# Mutations in a minibinder against a bacterial DUF309 protein

The target is a bacterial DUF309 domain-containing protein.

Target sequence: MPYKHSGPTDNTTVSSPCHESPPPLLVRGVEQFNRGEFFAQHETLEDLWNSERRPIRRLYQGILQVGVAMYQIQRCNHHGAVYMLTRGPCYLRPFAPVCQEVDVKRLLIQATRILSTVEELGPDRLNQFDWSLAPRVRWTKPRQRT

Starting binder sequence: NNKDLKKFLHLLSMELSHAAGESKAEQKEILKGNKDWYKSVKRTQGKTPKGKKQLKAIKILIKMLKIMIASGSSAEELKATAKKEYKKLN

Predicted complex (target, then binder):
Amino acid sequence: MPYKHSGPTDNTTVSSPCHESPPPLLVRGVEQFNRGEFFAQHETLEDLWNSERRPIRRLYQGILQVGVAMYQIQRCNHHGAVYMLTRGPCYLRPFAPVCQEVDVKRLLIQATRILSTVEELGPDRLNQFDWSLAPRVRWTKPRQRT
Amino acid sequence: NNKDLKKFLHLLSMELSHAAGESKAEQKEILKGNKDWYKSVKRTQGKTPKGKKQLKAIKILIKMLKIMIASGSSAEELKATAKKEYKKLN
């Protein structure tokens, strides 16, 4: 039978947080995000972020901020949308392409496209934002039905 | 009317909680951005009932941000103050 080898300490962190299953609050926050409940996902992911001390918390912060940017677009707050669409991807990039079963690369591509659109529209035409562009967080593995 | 208050509290809760977690320099940038937002809504929607309602909400948010910068008040204290201010206008 194959043996199990637990490495000593250094470069052998096979249980890096990105390889862990998504925590329940991440699943719930993503469900809210994907339903367009951008304020609710903010509350859910902020609770997760507050409960996590490891650098993985920045994954949650990045998703949260993309969702907050969508909430700001809903309110025609151009400055707020650009601010969050600039910061959110910065938190997400280290976790690309995949972390905790989240397709981070896809989310980054969506956020980049949305930021370009928002900048092109400008503050006075933000009410013309094309909501078919609304981002959705994709899982890289099937989720259990609820 | 209850729906309008709920939407207003959503706006305030998110904006104030975000701002409270930032440095004073970032808070000043957030304030400037919300002033620009006010001007844009006034310019584009200022004569509509929806735009007038939104302007009242943004104006209260700007006031709360000014107090936060000046005094360091918590997001929770400012949400309570803003709720009282909103009710006086409606």

Every verdict on binding is a prediction drawn from a modeled interface, so neither structures nor outcomes are measured.

Mutant 1. Glu29Lys, in the binder's second helix, is predicted to be advantageous and gives the new working design. Either side chain only grazes target His79, so local contacts do not explain the benefit of reversing the charge. Elsewhere, binder His10 gains a hydrogen bond to target Glu43, which may contribute.

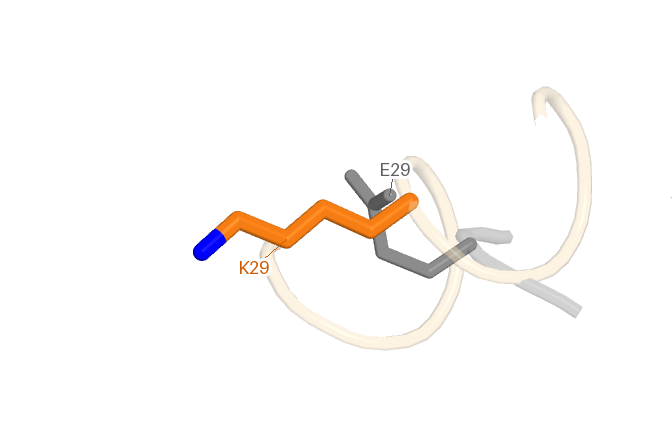
Glu29Lys, with the old side chain gray and the new one orange; target residues, blue in the close-ups, are too distant to appear here. These views use one predicted model apiece and draw its polar contacts as dashes; the text goes by what most predictions agree on, which may be fewer bonds.

Mutant 2. Trp37Leu/Arg43Lys, both in helix 2, is expected to hurt badly. In the working design, Trp37 lies against target Arg75 and Asn77 and hydrogen-bonds to the Cys76 backbone, while binder Arg43 forms a salt bridge with target Asp124. The mutant cannot be placed reliably. Leucine's side chain offers no hydrogen bond, and lysine keeps the charge without arginine's forked tip; either could matter.

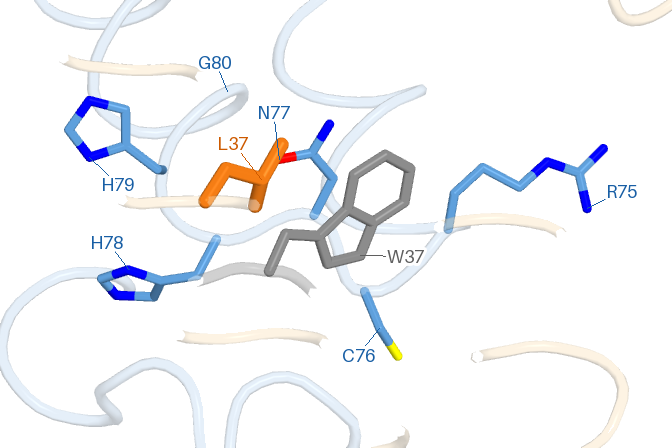
Trp37Leu beside target Arg75, Cys76, Asn77, His78, His79 and Gly80.

Mutant 3. Glu22Arg/Glu26Lys, in a loop and helix 2 respectively, is predicted to be tolerated, without a gain, and is not kept. The salt bridge from Glu22 to target Arg87 disappears, as does Glu26's faint contact with target Tyr83, and neither new residue finds a lasting partner. The binder shifts, its His10 leaving target Glu43 and its Met14 leaving target His42. New contacts may compensate: binder Lys6 pairs with target Glu43, and binder Glu15 and Ile30 engage target His79.

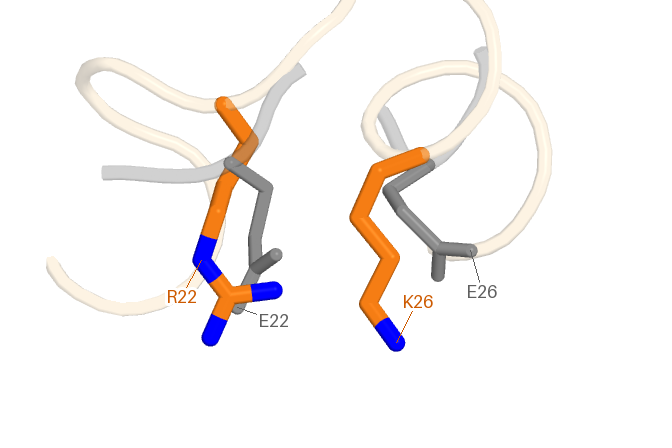
Glu22Arg/Glu26Lys, with the old binder superimposed on the new pose and no target residue near enough to draw.

Mutant 4. Ser40His, in helix 2, is predicted to be severely damaging. Serine hydrogen-bonds to Asp124 and the Pro123 backbone in a target loop, whereas the mutant yields no trustworthy complex. A small hydroxyl probably fits against this loop more readily than an imidazole ring.

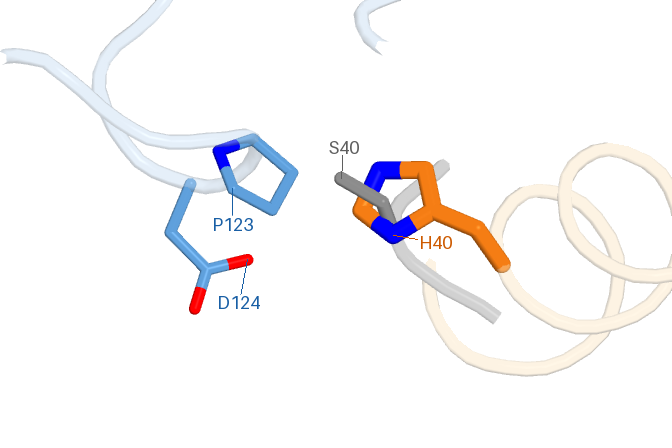
Ser40His with target Pro123 and Asp124.

Mutant 5. Trp37Leu/Ala82Val is expected to hurt greatly. Ala82, in helix 4, has no persistent contact with the target, while Trp37 both packs and hydrogen-bonds along target residues Arg75 to Asn77. The mutant's position is uncertain. Leucine is the likelier cause, since mutant 2 shares it, although neither pair tests it alone.

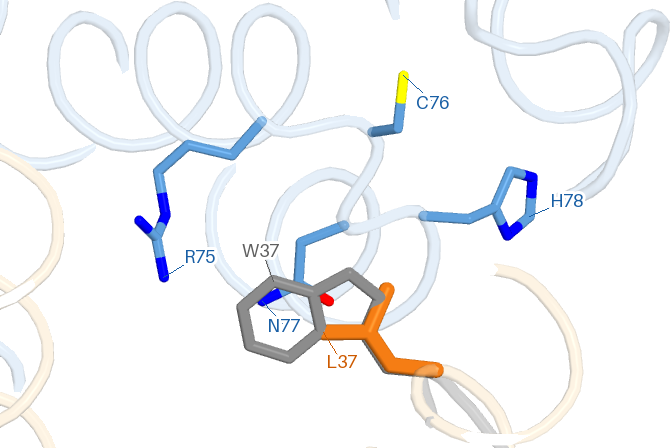
Trp37Leu overlaid on the earlier pose, with target Arg75, Cys76, Asn77 and His78.

Mutant 6. Trp37Tyr is expected to help, and it joins Glu29Lys in the working design. The hydrogen bond to the target backbone moves from Cys76 to Arg75, and the ring now rests against Cys76 and Asn77. Like tryptophan, tyrosine combines a flat aromatic face with a hydrogen-bond donor, and its geometry seems to suit this stretch better.

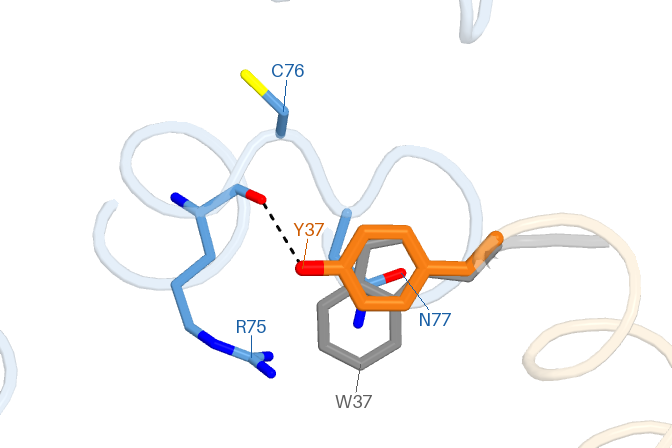
Trp37Tyr with target Arg75, Cys76 and Asn77.

Mutant 7. Glu15Asp/Arg43Gln is predicted to be highly damaging. Glu15, in helix 1, normally hydrogen-bonds to target Gln72 and forms a salt bridge with target Arg75, while binder Arg43 pairs with target Asp124. No dependable bound arrangement emerges for the mutant. Aspartate shortens the reach of one charge and glutamine removes the other, so both ion pairs may suffer, but their effects cannot be separated.

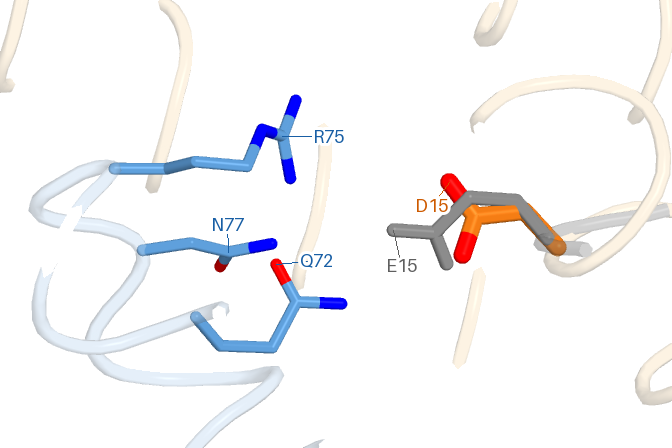
Glu15Asp overlaid on the earlier pose, with target Gln72, Arg75 and Asn77.

Mutant 8. The helix 2 pair Glu26Asp/Thr44Lys is expected to hurt. Position 26 loses its slight contact with target Tyr83. Where Thr44 sits against target Asp124, lysine merely brushes that residue and Pro123, forming no salt bridge despite its charge. The binder shifts and its Glu22 packs against target Tyr83, but its Met14 leaves target Phe39 and Tyr71, and its Ser40 loses the bond to target Pro123. These losses plausibly outweigh the gain.

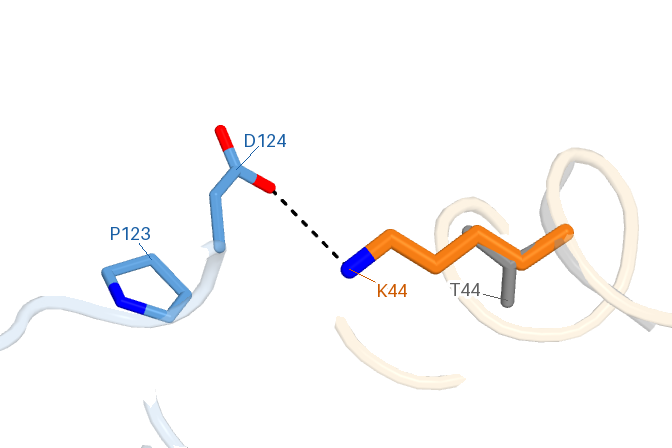
Thr44Lys near target Pro123 and Asp124, with the old binder superimposed on the new pose.

Mutant 9. Ser40His, now in the presence of Tyr37, is predicted to be damaging. This time the complex can be modeled: histidine keeps a hydrogen bond to target Asp124 but not to the Pro123 backbone. Binder Thr44 also loses its packing against Asp124, and binder Met14 parts from target Phe39 and Tyr71. The larger side chain appears to disturb the fit well beyond its own site.

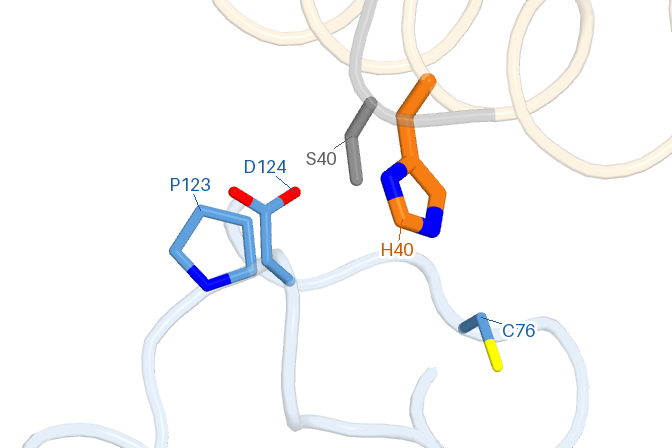
Ser40His with target Cys76, Pro123 and Asp124.

Mutant 10. Lys7Val/Glu22Asp is expected to hurt substantially. In helix 1, Lys7 has no stable target partner, and valine only skims target Tyr71. Asp22 retains both of glutamate's interactions, a hydrogen bond to target Tyr83 and a salt bridge with target Arg87. The contacts leave this large loss unexplained.

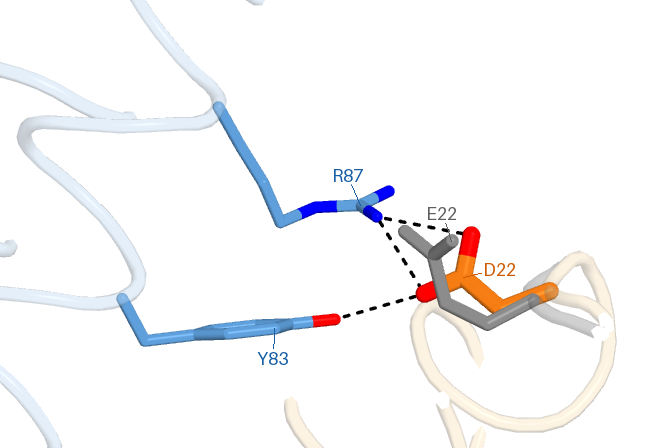
Glu22Asp near target Tyr83 and Arg87, with the old binder superimposed on the new pose.

Mutant 11. On its own, Tyr37Leu is predicted to be severely damaging. Tyrosine bonds to the target's Arg75 backbone and covers Cys76 and Asn77; with leucine, the binder has no convincing placement. This isolates the residue suspected in mutants 2 and 5. Hydrophobicity alone is apparently insufficient, though the ring and the donor are removed together and their separate worth is unknown.

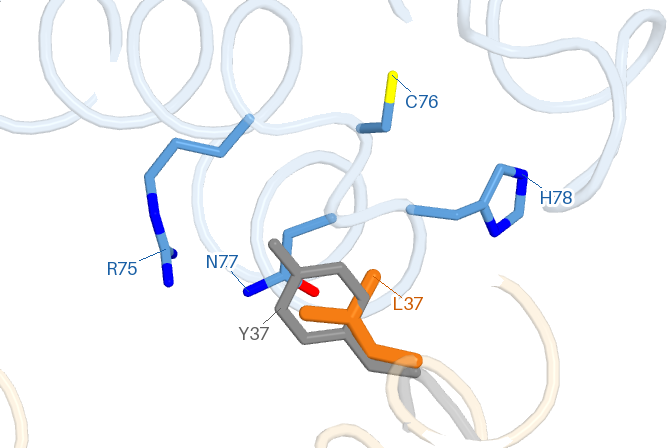
Tyr37Leu overlaid on the earlier pose, with target Arg75, Cys76, Asn77 and His78.

Mutant 12. Thr44Tyr is expected to hurt sharply. Threonine's packing against target Asp124 dwindles to a glancing contact. Binder Lys7 reaches target Phe39, but binder Met14 loses target Phe39 and Tyr71, and binder Glu15 loses its salt bridge with target Arg75. Together with mutant 8, this suggests that a large residue at position 44 unsettles helix 1.

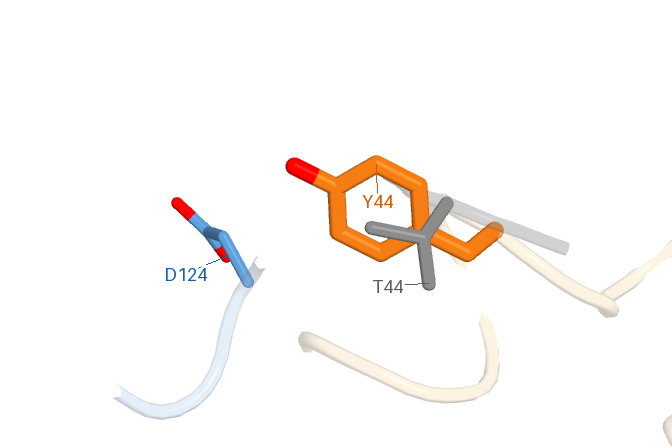
Thr44Tyr with target Asp124.

Mutant 13. Met14Glu, in helix 1, is predicted to be very damaging. The flexible, nonpolar methionine nestles among target Phe39, His42, Val68 and Tyr71, while the mutant cannot be positioned with confidence. Glutamate is similar in length, but burying its charge in this largely hydrophobic patch probably costs too much in lost hydration.

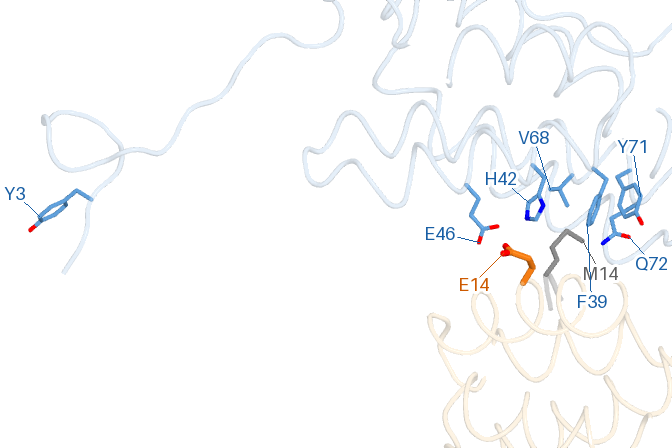
Met14Glu among target residues including Phe39, His42, Glu46, Val68 and Tyr71.

Mutant 14. Met14Asn/Gln54Asp is expected to hurt severely. Short, polar asparagine is a poor substitute for methionine against the target's aromatic rings. Gln54, in helix 3, hydrogen-bonds to the backbone of target Arg75, and aspartate is shorter and lacks its amide donor. No reliable complex is obtained, and either mutation could be responsible.

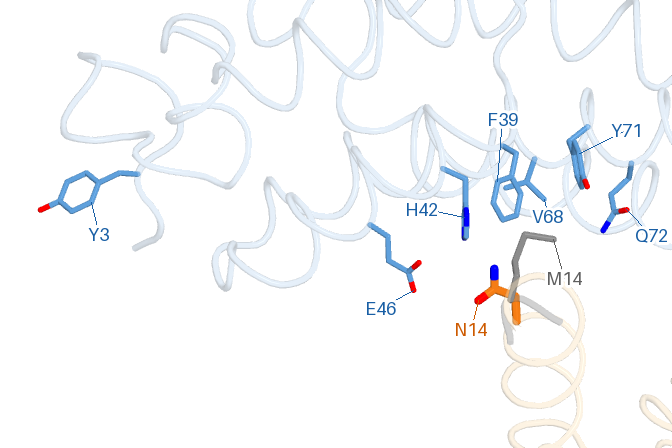
Met14Asn among target residues including Phe39, His42, Val68, Tyr71 and Gln72.

Mutant 15. Lys7Glu/Leu11Ile, both in helix 1, is predicted to be advantageous and enters the working design. Position 7 has no consistent target contact before or after. Isoleucine keeps leucine's packing against target Tyr71 but gives up that against Arg75. No new contact explains the improvement, and neither mutation can be credited alone.

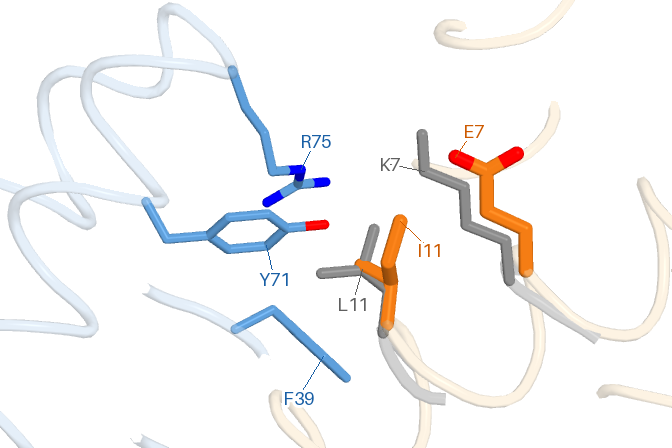
Lys7Glu/Leu11Ile with target Phe39, Tyr71 and Arg75.

Mutant 16. His10Met, in helix 1, is predicted to be strongly damaging. Both side chains lean on target Phe39, so the contacts do not reveal the cause. Histidine's flat ring or its polarity may supply something that methionine lacks.

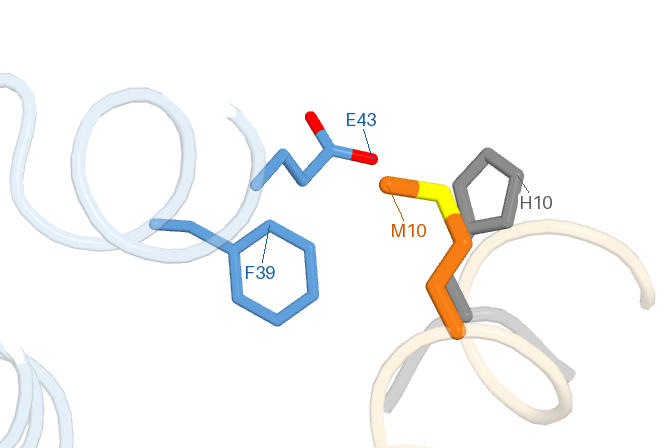
His10Met with target Phe39 and Glu43.

The best design overall is mutant 15, which carries Lys7Glu/Leu11Ile/Glu29Lys/Trp37Tyr and is predicted to bind far better than the starting binder.

Final binder sequence: NNKDLKEFLHILSMELSHAAGESKAEQKKILKGNKDYYKSVKRTQGKTPKGKKQLKAIKILIKMLKIMIASGSSAEELKATAKKEYKKLN

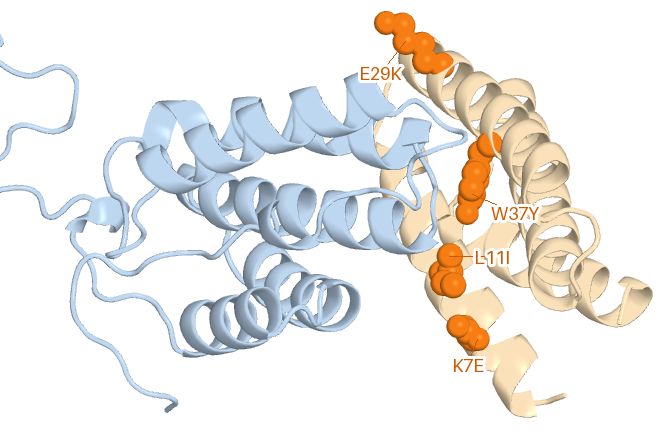
The final complex, with the target pale blue, the binder pale orange and the side chains of Lys7Glu/Leu11Ile/Glu29Lys/Trp37Tyr as orange spheres.

The predictions favor a binder that engages three parts of this target together. Against the largely nonpolar patch of target Phe39, His42, Val68 and Tyr71, they favor methionine at binder position 14, flanked by His10 and Ile11. Along target Gln72 and Arg75 to Asn77, they favor an aromatic hydrogen-bond donor at binder position 37, tyrosine above tryptophan. Binder Glu15 and Gln54 add polar contacts there, although neither is tested alone. At the target's Pro123 and Asp124, they favor small hydroxyl residues at binder positions 40 and 44, with Arg43 supplying a salt bridge.

Around target Tyr83 and Arg87, binder His18, Glu22, Glu26 and Ile30 extend the interface, though reversing both acidic charges together is predicted to be tolerated. Binder Glu7 and Lys29 belong to the favored sequence without an evident contact role. The predictions argue against an acid at position 14, leucine at 37, methionine at 10 and bulky side chains at 40 or 44. They also suggest caution in shortening the binder's interface glutamates to aspartate, a change seen only in double mutants, each of which is expected to hurt.